Mutations in an antibody Fv against a bacterial ClpX-type ZB domain-containing protein

Target, the ClpX-type ZB domain-containing protein: MKSREEVVEEMQKVVAQMKIDDINDNPDSENEYFQCDACGQDACLAGSIQYGHYRLCNDCVLLAEVGFELKQLNNIEELIDKMEDKRLEADCEFLRRQESSQKN

Starting Fv, with heavy (HC) and light (LC) chains each numbered sequentially: VH: QITLKESGPTLVKPTQTLTLTCTFSGFSESTDTPAISWIRQPPGKALEWLALILNEENKLNNPSLKSRLTVTKDTSKNQVVLTMTNMDPVDTATYYCARKKPYKRFDYWGQGTLVTVSS VL: DIQMTQSPSSLSTSVGDRVTITCRASQGINNYLAWYQQKPGKAPKLLIYEASYLESGVASRFSGSGSGTDFTFTISSLQPEDVATYFCQQGYSYPPTFGQGTKLEIK

The two are predicted to dock like this:
Amino acid sequence: MKSREEVVEEMQKVVAQMKIDDINDNPDSENEYFQCDACGQDACLAGSIQYGHYRLCNDCVLLAEVGFELKQLNNIEELIDKMEDKRLEADCEFLRRQESSQKN
Amino acid sequence: QITLKESGPTLVKPTQTLTLTCTFSGFSESTDTPAISWIRQPPGKALEWLALILNEENKLNNPSLKSRLTVTKDTSKNQVVLTMTNMDPVDTATYYCARKKPYKRFDYWGQGTLVTVSS
Amino acid sequence: DIQMTQSPSSLSTSVGDRVTITCRASQGINNYLAWYQQKPGKAPKLLIYEASYLESGVASRFSGSGSGTDFTFTISSLQPEDVATYFCQQGYSYPPTFGQGTKLEIK
Repeated sequence: MKSREEVVEEMQKVVAQMKIDDINDNPDSENEYFQCDACGQDACLAGSIQYGHYRLCNDCVLLAEVGFELKQLNNIEELIDKMEDKRLEADCEFLRRQESSQKN
Repeated sequence: QITLKESGPTLVKPTQTLTLTCTFSGFSESTDTPAISWIRQPPGKALEWLALILNEENKLNNPSLKSRLTVTKDTSKNQVVLTMTNMDPVDTATYYCARKKPYKRFDYWGQGTLVTVSS
Repeated sequence: DIQMTQSPSSLSTSVGDRVTITCRASQGINNYLAWYQQKPGKAPKLLIYEASYLESGVASRFSGSGSGTDFTFTISSLQPEDVATYFCQQGYSYPPTFGQGTKLEIK
């Protein structure tokens, strides 16, 4: 069984190559942008994948494919929900750190 | 079968504190406990989102009610508890708990509990 | 907070008719809009999410469209069991906010 680190390293290479291949096949894909359904950031179409009706940028494709390979995701909505919740968790963590700093 | 159920008092006097419990069941073992929101609806009026709890460290209250609301989660009992202080007749509403899904949609709702605030 | 405004407030029409309800957001919300059905004394039921996607188990006569600020909910052929209040909800930002509702009745 491959370690998490081995899965991530191998998937990084595969997903990065996919983006390069997309650019070679259609150079316009590097300059056409969309809003990623997982991270909410603007990203180019090159290296993006559509999962059902959701389109994920190349960086989020990596997270999805690692998650599927490690059997940590059952479907793409789980990743999207986790990333939405992670953004909220980051805001909560920031506020806690500010409150702790003011008390000290 | 996925269920959510609200419980608590149906009549509260002005200035008192309301405590409501949401009991959830039937959610898959492959996921963490559900992200739960409290949402209320005054008679004949629009729904108003009150709070969300992911876990004890990560929760958010509606800014308009922030200081009045406390939400807690007890995963061992499959419960989320809403506490709302200084109740007023304008807080008379049906109170729901609901499961959050991506883009803040709510796919499962409890049946709701009507809380009347009257002297 | 993002204000959601529905039109009309109420509607009375006949079985078999096409029903259209609109929802307007006070700022752009992309397609992060849900539509709910609520019958008297019952909890809301999610029908449509992300403006146009039908929730599992929901009848195909229900549909939604739109993006940005202007959204439309449609029942292609009204059925007796569709008597309810319908409302939209934005999921773009916290706090999520709801439209005031459209009460649908049969003549």

All structures and outcomes here are a computer model's predictions, not laboratory measurements.

Step 1. Under HC Y103->K, predicted binding to the target was worse. In the starting design, the first template, this CDR-H3 tyrosine lay against target I80 and hydrogen-bonded to the backbone of target D37. Lysine traded those contacts for a salt bridge to D37, while keeping the main-chain bond to target E84. Hydrogen bonds from HC S30 to target N74 and from the HC K104 backbone to target E84 also disappeared. A flexible amine reaching D37 may have been too little compensation for the lost ring.

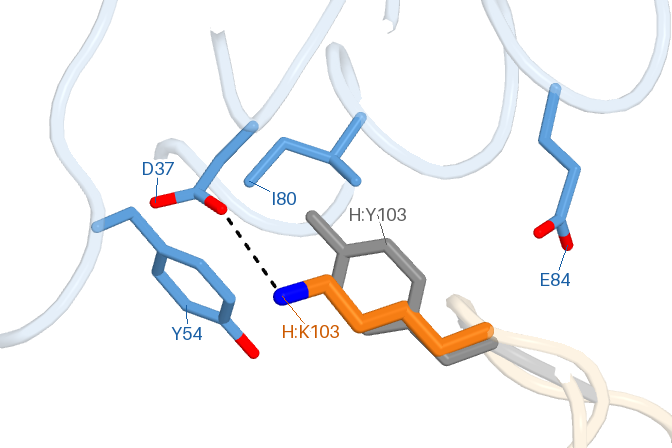
HC Y103->K, with the old side chain in gray, the new one in orange, and target D37, Y54, I80 and E84 in blue. Dashes in these pictures mark polar contacts in a single prediction; a bond that most other predictions lack is treated as absent in the text.

Step 2. Judged against the template, HC L54->I conferred diminished binding in the model. The CDR-H2 leucine rested on the helical target residues D85 and L88, whereas isoleucine reached only D85. The HC K104 backbone bond to target E84 was lost as well. The two side chains are equally large, but isoleucine branches nearer the backbone, so the cost probably came from shape.

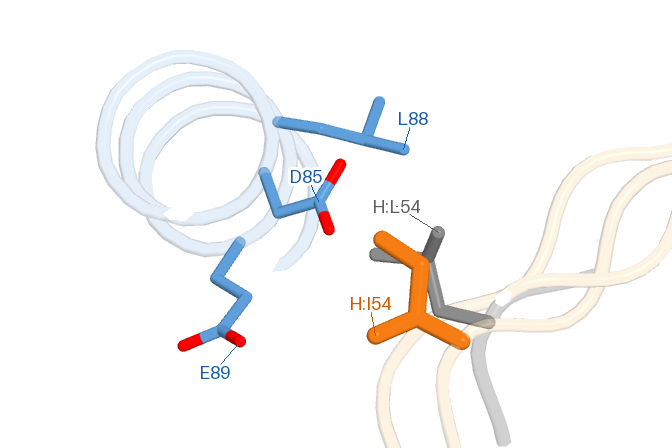
HC L54->I beside target D85, L88 and E89.

Step 3. With HC L52->D and LC Y53->L in place, predicted binding fell sharply. In the template, HC L52 in CDR-H2 only grazed target L88, and LC Y53 in CDR-L2 leaned on target H53. The variant could not be placed reliably, so its contacts were unknown. A new carboxylate near a leucine on an acidic helix was a plausible liability, but its effect could not be separated from that of removing the LC ring.

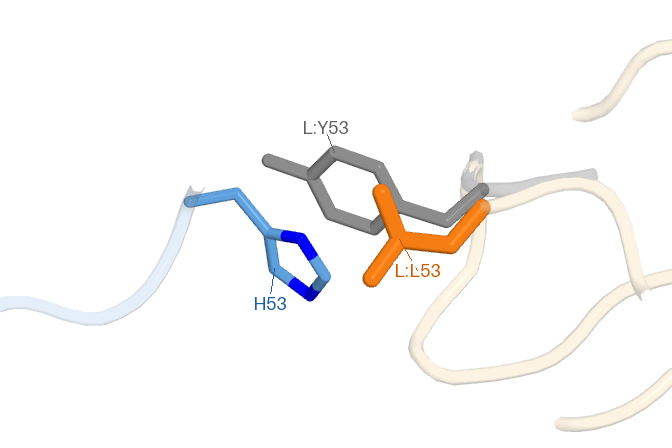
LC Y53->L near target H53, with the variant laid onto the template's pose.

Step 4. HC Y103->F appeared to be about neutral for modelled binding. Without the hydroxyl, the hydrogen bond to the target D37 backbone was gone, but the ring still met target I80 and now touched target Y54. The main-chain bond to target E84 survived. Set beside step 1, this suggested that the hydroxyl was dispensable as long as a broad, flat group filled the site. The template kept its tyrosine.

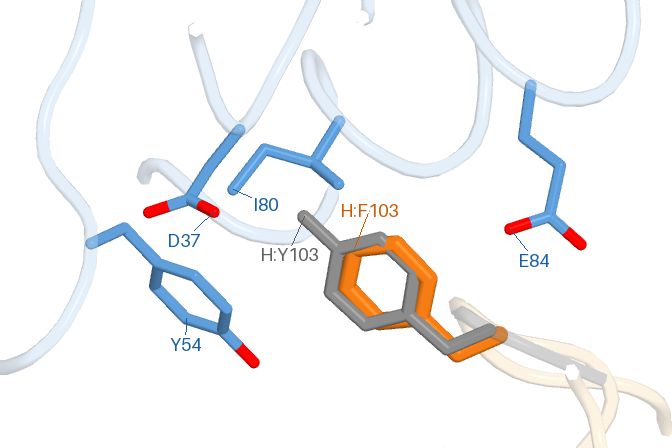
HC Y103->F among target D37, Y54, I80 and E84.

Step 5. Under HC N58->W and HC K59->F, computed binding was far worse. Of these CDR-H2 neighbours, the asparagine had sat against target E89 and the lysine had only brushed target C92. The model found no dependable arrangement for the variant. Adjacent bulky rings may have crowded the helix, and losing a positive charge near an acidic surface may have hurt, but neither mutation was tested alone.

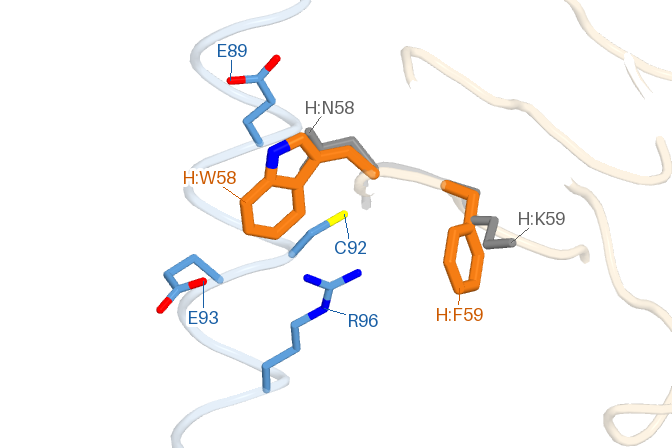
HC N58->W and HC K59->F with target E89, C92, E93 and R96.

Step 6. Compared with the template, HC E57->A with LC Y53->S gave weaker predicted binding. The CDR-H2 alanine preserved the main-chain bond to target R96, and the CDR-L2 serine stayed against target H53 and added a hydrogen bond to it. HC R105 also gained a bond to target Y54. The losses lay elsewhere: HC S30, P102 and K104 let go of target N74, E77 and E84, respectively. Contacts at the mutated positions did not explain the decline.

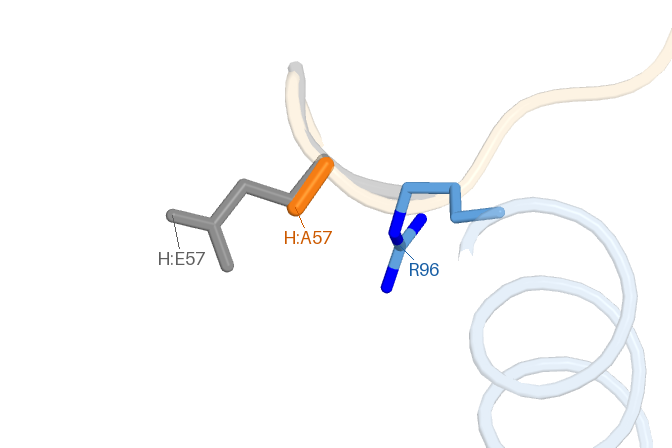
HC E57->A next to target R96.

Step 7. With HC R105->H in place, expected binding dropped steeply. This CDR-H3 arginine had formed a salt bridge with E77 on a target helix, and the histidine variant yielded no trustworthy pose. Histidine is shorter and mostly uncharged at neutral pH, so it probably lacked both the reach and the charge required. The arginine may also have eased the repulsion between target E77 and nearby LC E50.

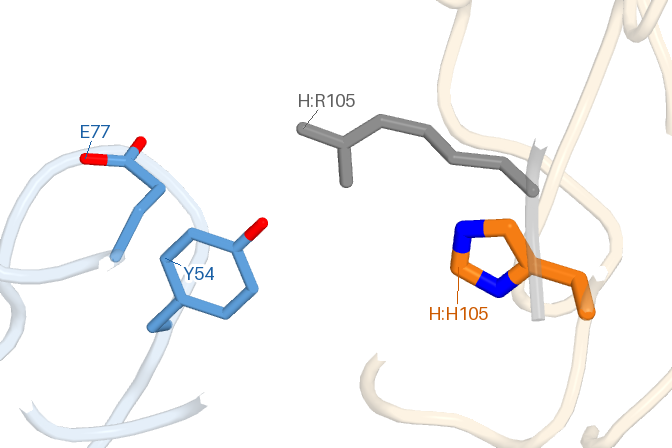
HC R105->H with target Y54 and E77.

Step 8. In the prediction, HC K100->Y with LC Y53->T appeared to compromise binding severely. The CDR-H3 lysine had bridged to an acidic cluster of target D81, E84 and D85, while the LC tyrosine had covered target H53. The variant's position was too uncertain to read contacts from. Leaving those carboxylates without their countercharge seemed the likelier cause, although the LC mutation could have contributed.

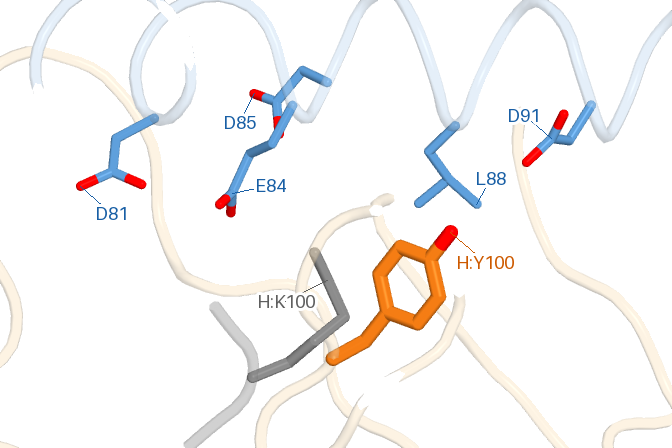
HC K100->Y facing target D81, E84, D85 and L88.

Step 9. Under HC E57->Q and HC K101->I, binding was predicted to be worse. The CDR-H2 glutamine retained the bond to target R96, as might be expected of a main-chain contact. In CDR-H3, isoleucine gave up the lysine's salt bridge to target E77 and merely skimmed target D81 and E84. HC S30 also parted from target N74, and HC P102 from target E77. A branched hydrophobic group may have suited these acidic surroundings poorly, though the paired mutations left that open.

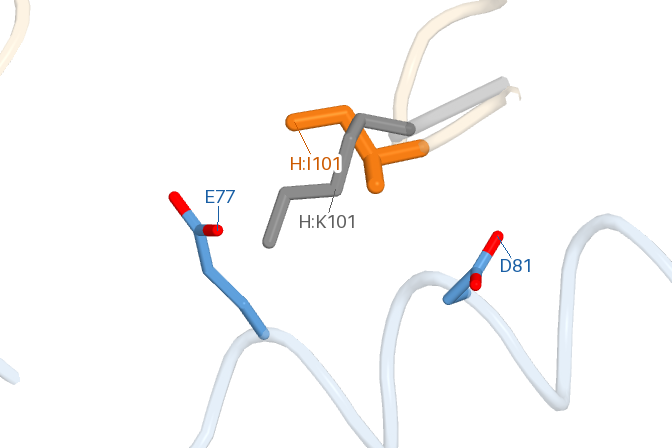
HC K101->I near target E77 and D81.

Step 10. Judged against the template, LC Y49->W reduced modelled binding. This framework tyrosine touched target H53, and tryptophan extended the contact to target Y54. Meanwhile CDR-H3 lost the packing of HC P102 against target E77 and HC Y103 against target I80, along with the HC K104 backbone bond to target E84. The larger ring may have won its local contact by nudging the target away from that loop.

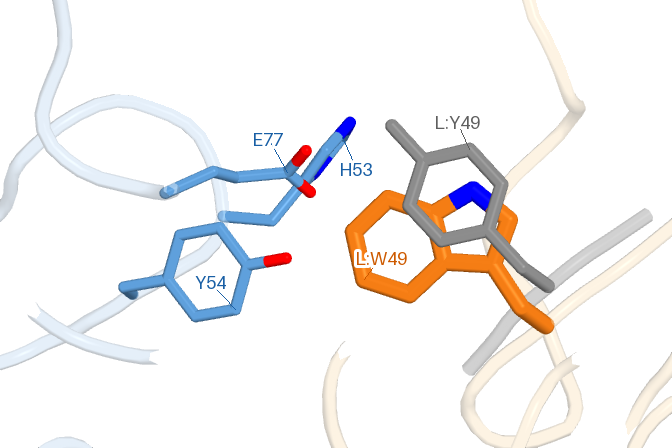
LC Y49->W beside target H53, Y54 and E77.

Step 11. With HC P102->N in place, predicted binding stayed roughly level. The CDR-H3 proline had nestled among target E77, I80 and D81. Asparagine left E77 but hydrogen-bonded to D81 through its side chain and its backbone, where proline has no amide hydrogen to offer. CDR-H2 gained packing against target L88 and C92, while HC K100 lost its bridge to target D81, HC Y103 left target I80, and LC E50 stopped packing against target Y54. Gains and losses apparently cancelled, and the mutation was not kept.

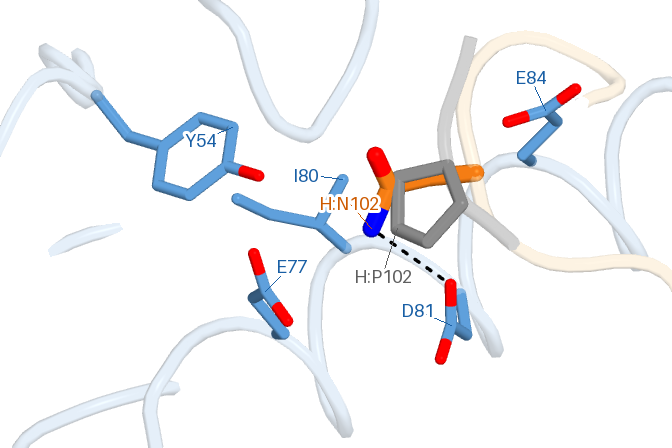
HC P102->N among target Y54, E77, I80, D81 and E84.

Step 12. HC Y103->R appeared to boost computed binding, and the variant became the template. Arginine kept the tyrosine's hydrogen bond to the target D37 backbone and its main-chain bond to target E84, and added salt bridges to both residues. It gave up target I80, and HC K100 and K104 lost their links to target E84, while HC N58 picked up target C92. Since lysine had fared worse here, charge alone was an unlikely explanation. The flat guanidinium group, which donates hydrogen bonds in several directions, probably succeeded by spanning the target's loop and helix.

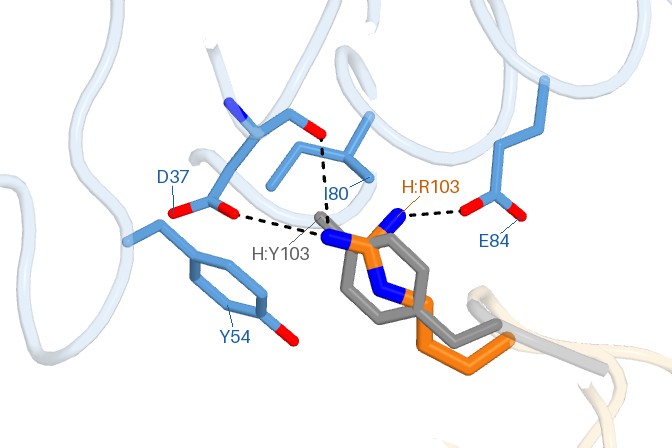
HC Y103->R with target D37, Y54, I80 and E84.

Step 13. Under HC K101->R and LC Y94->L, predicted binding was much worse than the new template's. The CDR-H3 lysine had paired with target E77, and the CDR-L3 tyrosine had lain against target L88. No credible complex emerged for the variant. Arginine preserved the charge and leucine could in principle pack against another leucine, so the old contacts did not account for a drop this large or show which mutation caused it.

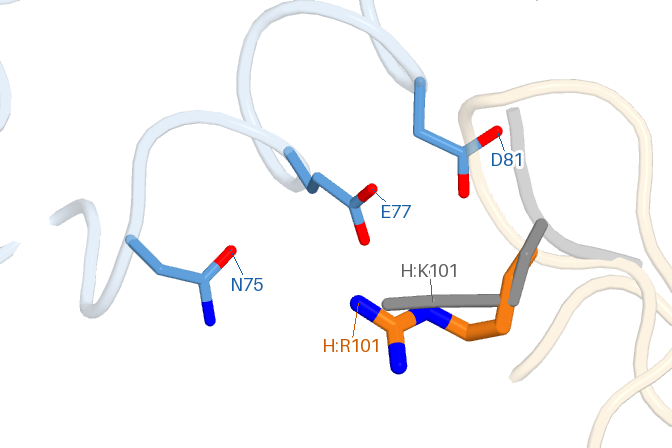
HC K101->R near target N75, E77 and D81, with the variant laid onto the template's pose.

Step 14. Relative to the template, LC Y94->F conferred essentially no change in expected binding. Unlike the tyrosine at target L88, phenylalanine made no consistent contact, while HC L60 gained one with target C92. Either the CDR-L3 contact contributed little or the new packing offset its loss. The tyrosine was retained.

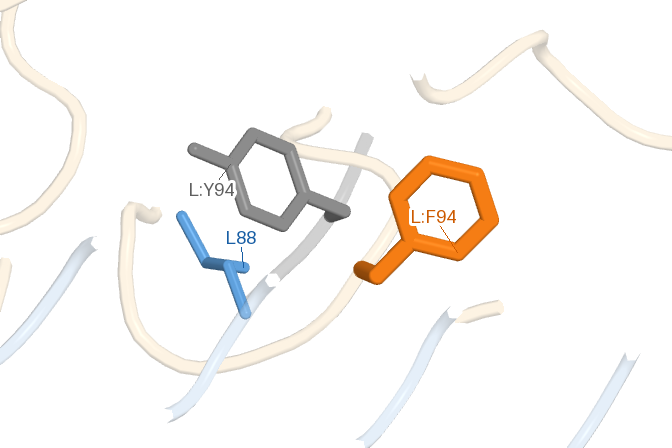
LC Y94->F beside target L88.

Step 15. With HC L54->H in place, modelled binding fell. In this template the leucine spanned target D85, L88 and E89. Histidine instead lay against target D81, K82 and D85, hydrogen-bonding to D85, and the pose shifted. New contacts formed from HC K100 to target D81, LC E50 to target H53 and LC Y94 to target D85, but HC E57 lost target R96 and HC N58 lost target E89 and C92. Together with step 2, this suggested that leucine's shape helped seat CDR-H2 along the helix.

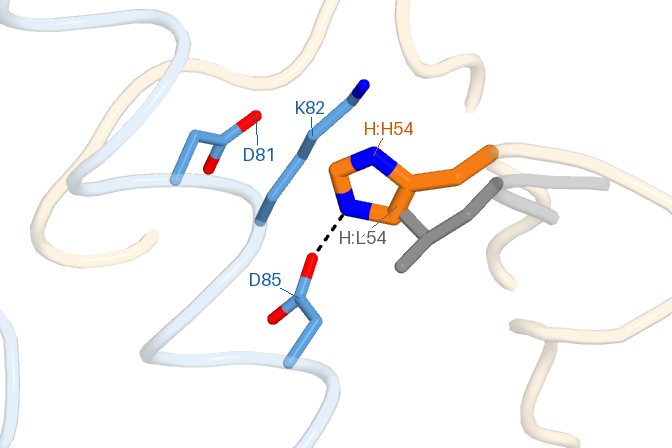
HC L54->H with target D81, K82 and D85, the template binder laid onto the new pose.

Step 16. According to the model, HC N58->F with HC K101->G appeared to strengthen binding, and both were carried forward. The CDR-H2 phenylalanine kept the asparagine's contacts with target E89 and C92 and also reached target L88. The CDR-H3 glycine surrendered the salt bridge to target E77 and scarcely met target D81. HC L54 lost target L88, HC E57 lost target R96, and HC P102 lost target I80. The ring may have covered the helix's nonpolar patch better, or glycine may have let the loop relax, but no variant separated the two effects.

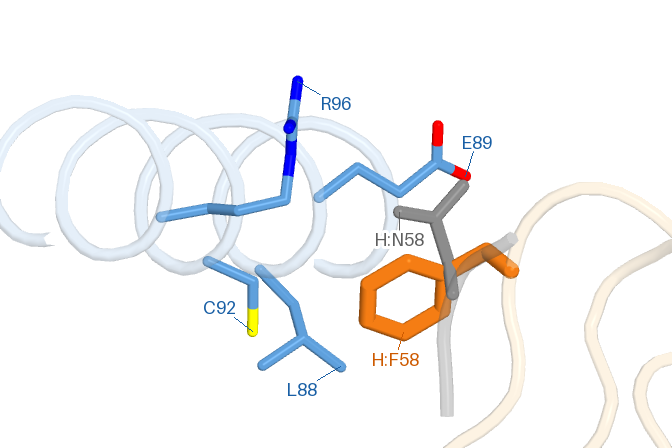
HC N58->F against target L88, E89, C92 and R96.

The best design came from step 16 and carried HC N58->F, HC K101->G and HC Y103->R. Its predicted binding was far better than that of the starting Fv, although the modelled interface was only moderately certain.

Final design: VH: QITLKESGPTLVKPTQTLTLTCTFSGFSESTDTPAISWIRQPPGKALEWLALILNEEFKLNNPSLKSRLTVTKDTSKNQVVLTMTNMDPVDTATYYCARKGPRKRFDYWGQGTLVTVSS VL: DIQMTQSPSSLSTSVGDRVTITCRASQGINNYLAWYQQKPGKAPKLLIYEASYLESGVASRFSGSGSGTDFTFTISSLQPEDVATYFCQQGYSYPPTFGQGTKLEIK

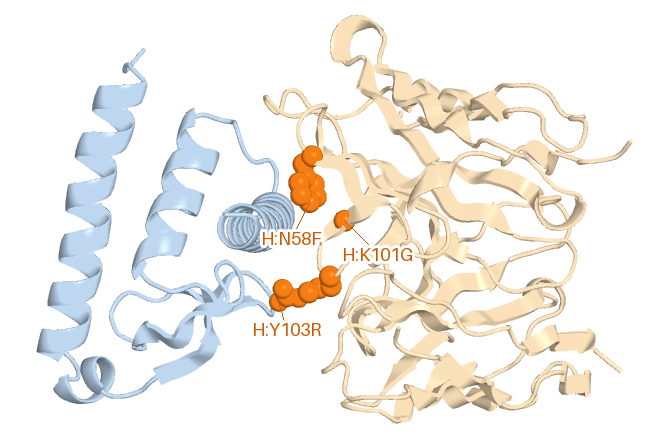
The whole final complex, with the target in pale blue, the binder in pale orange, and the mutations HC N58->F, K101->G and Y103->R as orange spheres.

The predictions favored a binder that met the target's acidic face with well-placed positive charges from CDR-H3: lysine at HC 100 for target D81 and D85, arginine at HC 103 for target D37 and E84, and arginine at HC 105 for target E77. Single mutations supported both arginines, whereas the lysine was replaced only alongside another mutation. Not every charge was needed, since the best design had glycine at HC 101. At HC 102, proline and asparagine served about equally.

Further along the helix, the predictions favored nonpolar cover, with leucine at HC 54 against target D85 and E89 and, on the evidence of a paired mutation, phenylalanine at HC 58 over target L88, E89 and C92. The final interface also included HC D32 bridging to target K82, LC Y49 and Y53 against target H53, LC E50 bonding to target H53 and Y54, and LC Y94 against target L88.

The mutations to avoid were lysine at HC 103, histidine at HC 105, isoleucine or histidine at HC 54, and tryptophan at LC 49. Aspartate at HC 52, tyrosine at HC 100, tryptophan with phenylalanine at HC 58 and 59, isoleucine or arginine at HC 101, leucine at LC 94, and replacements of HC E57 or LC Y53 also warranted caution, though they lowered predicted binding only as members of pairs and were never tried alone.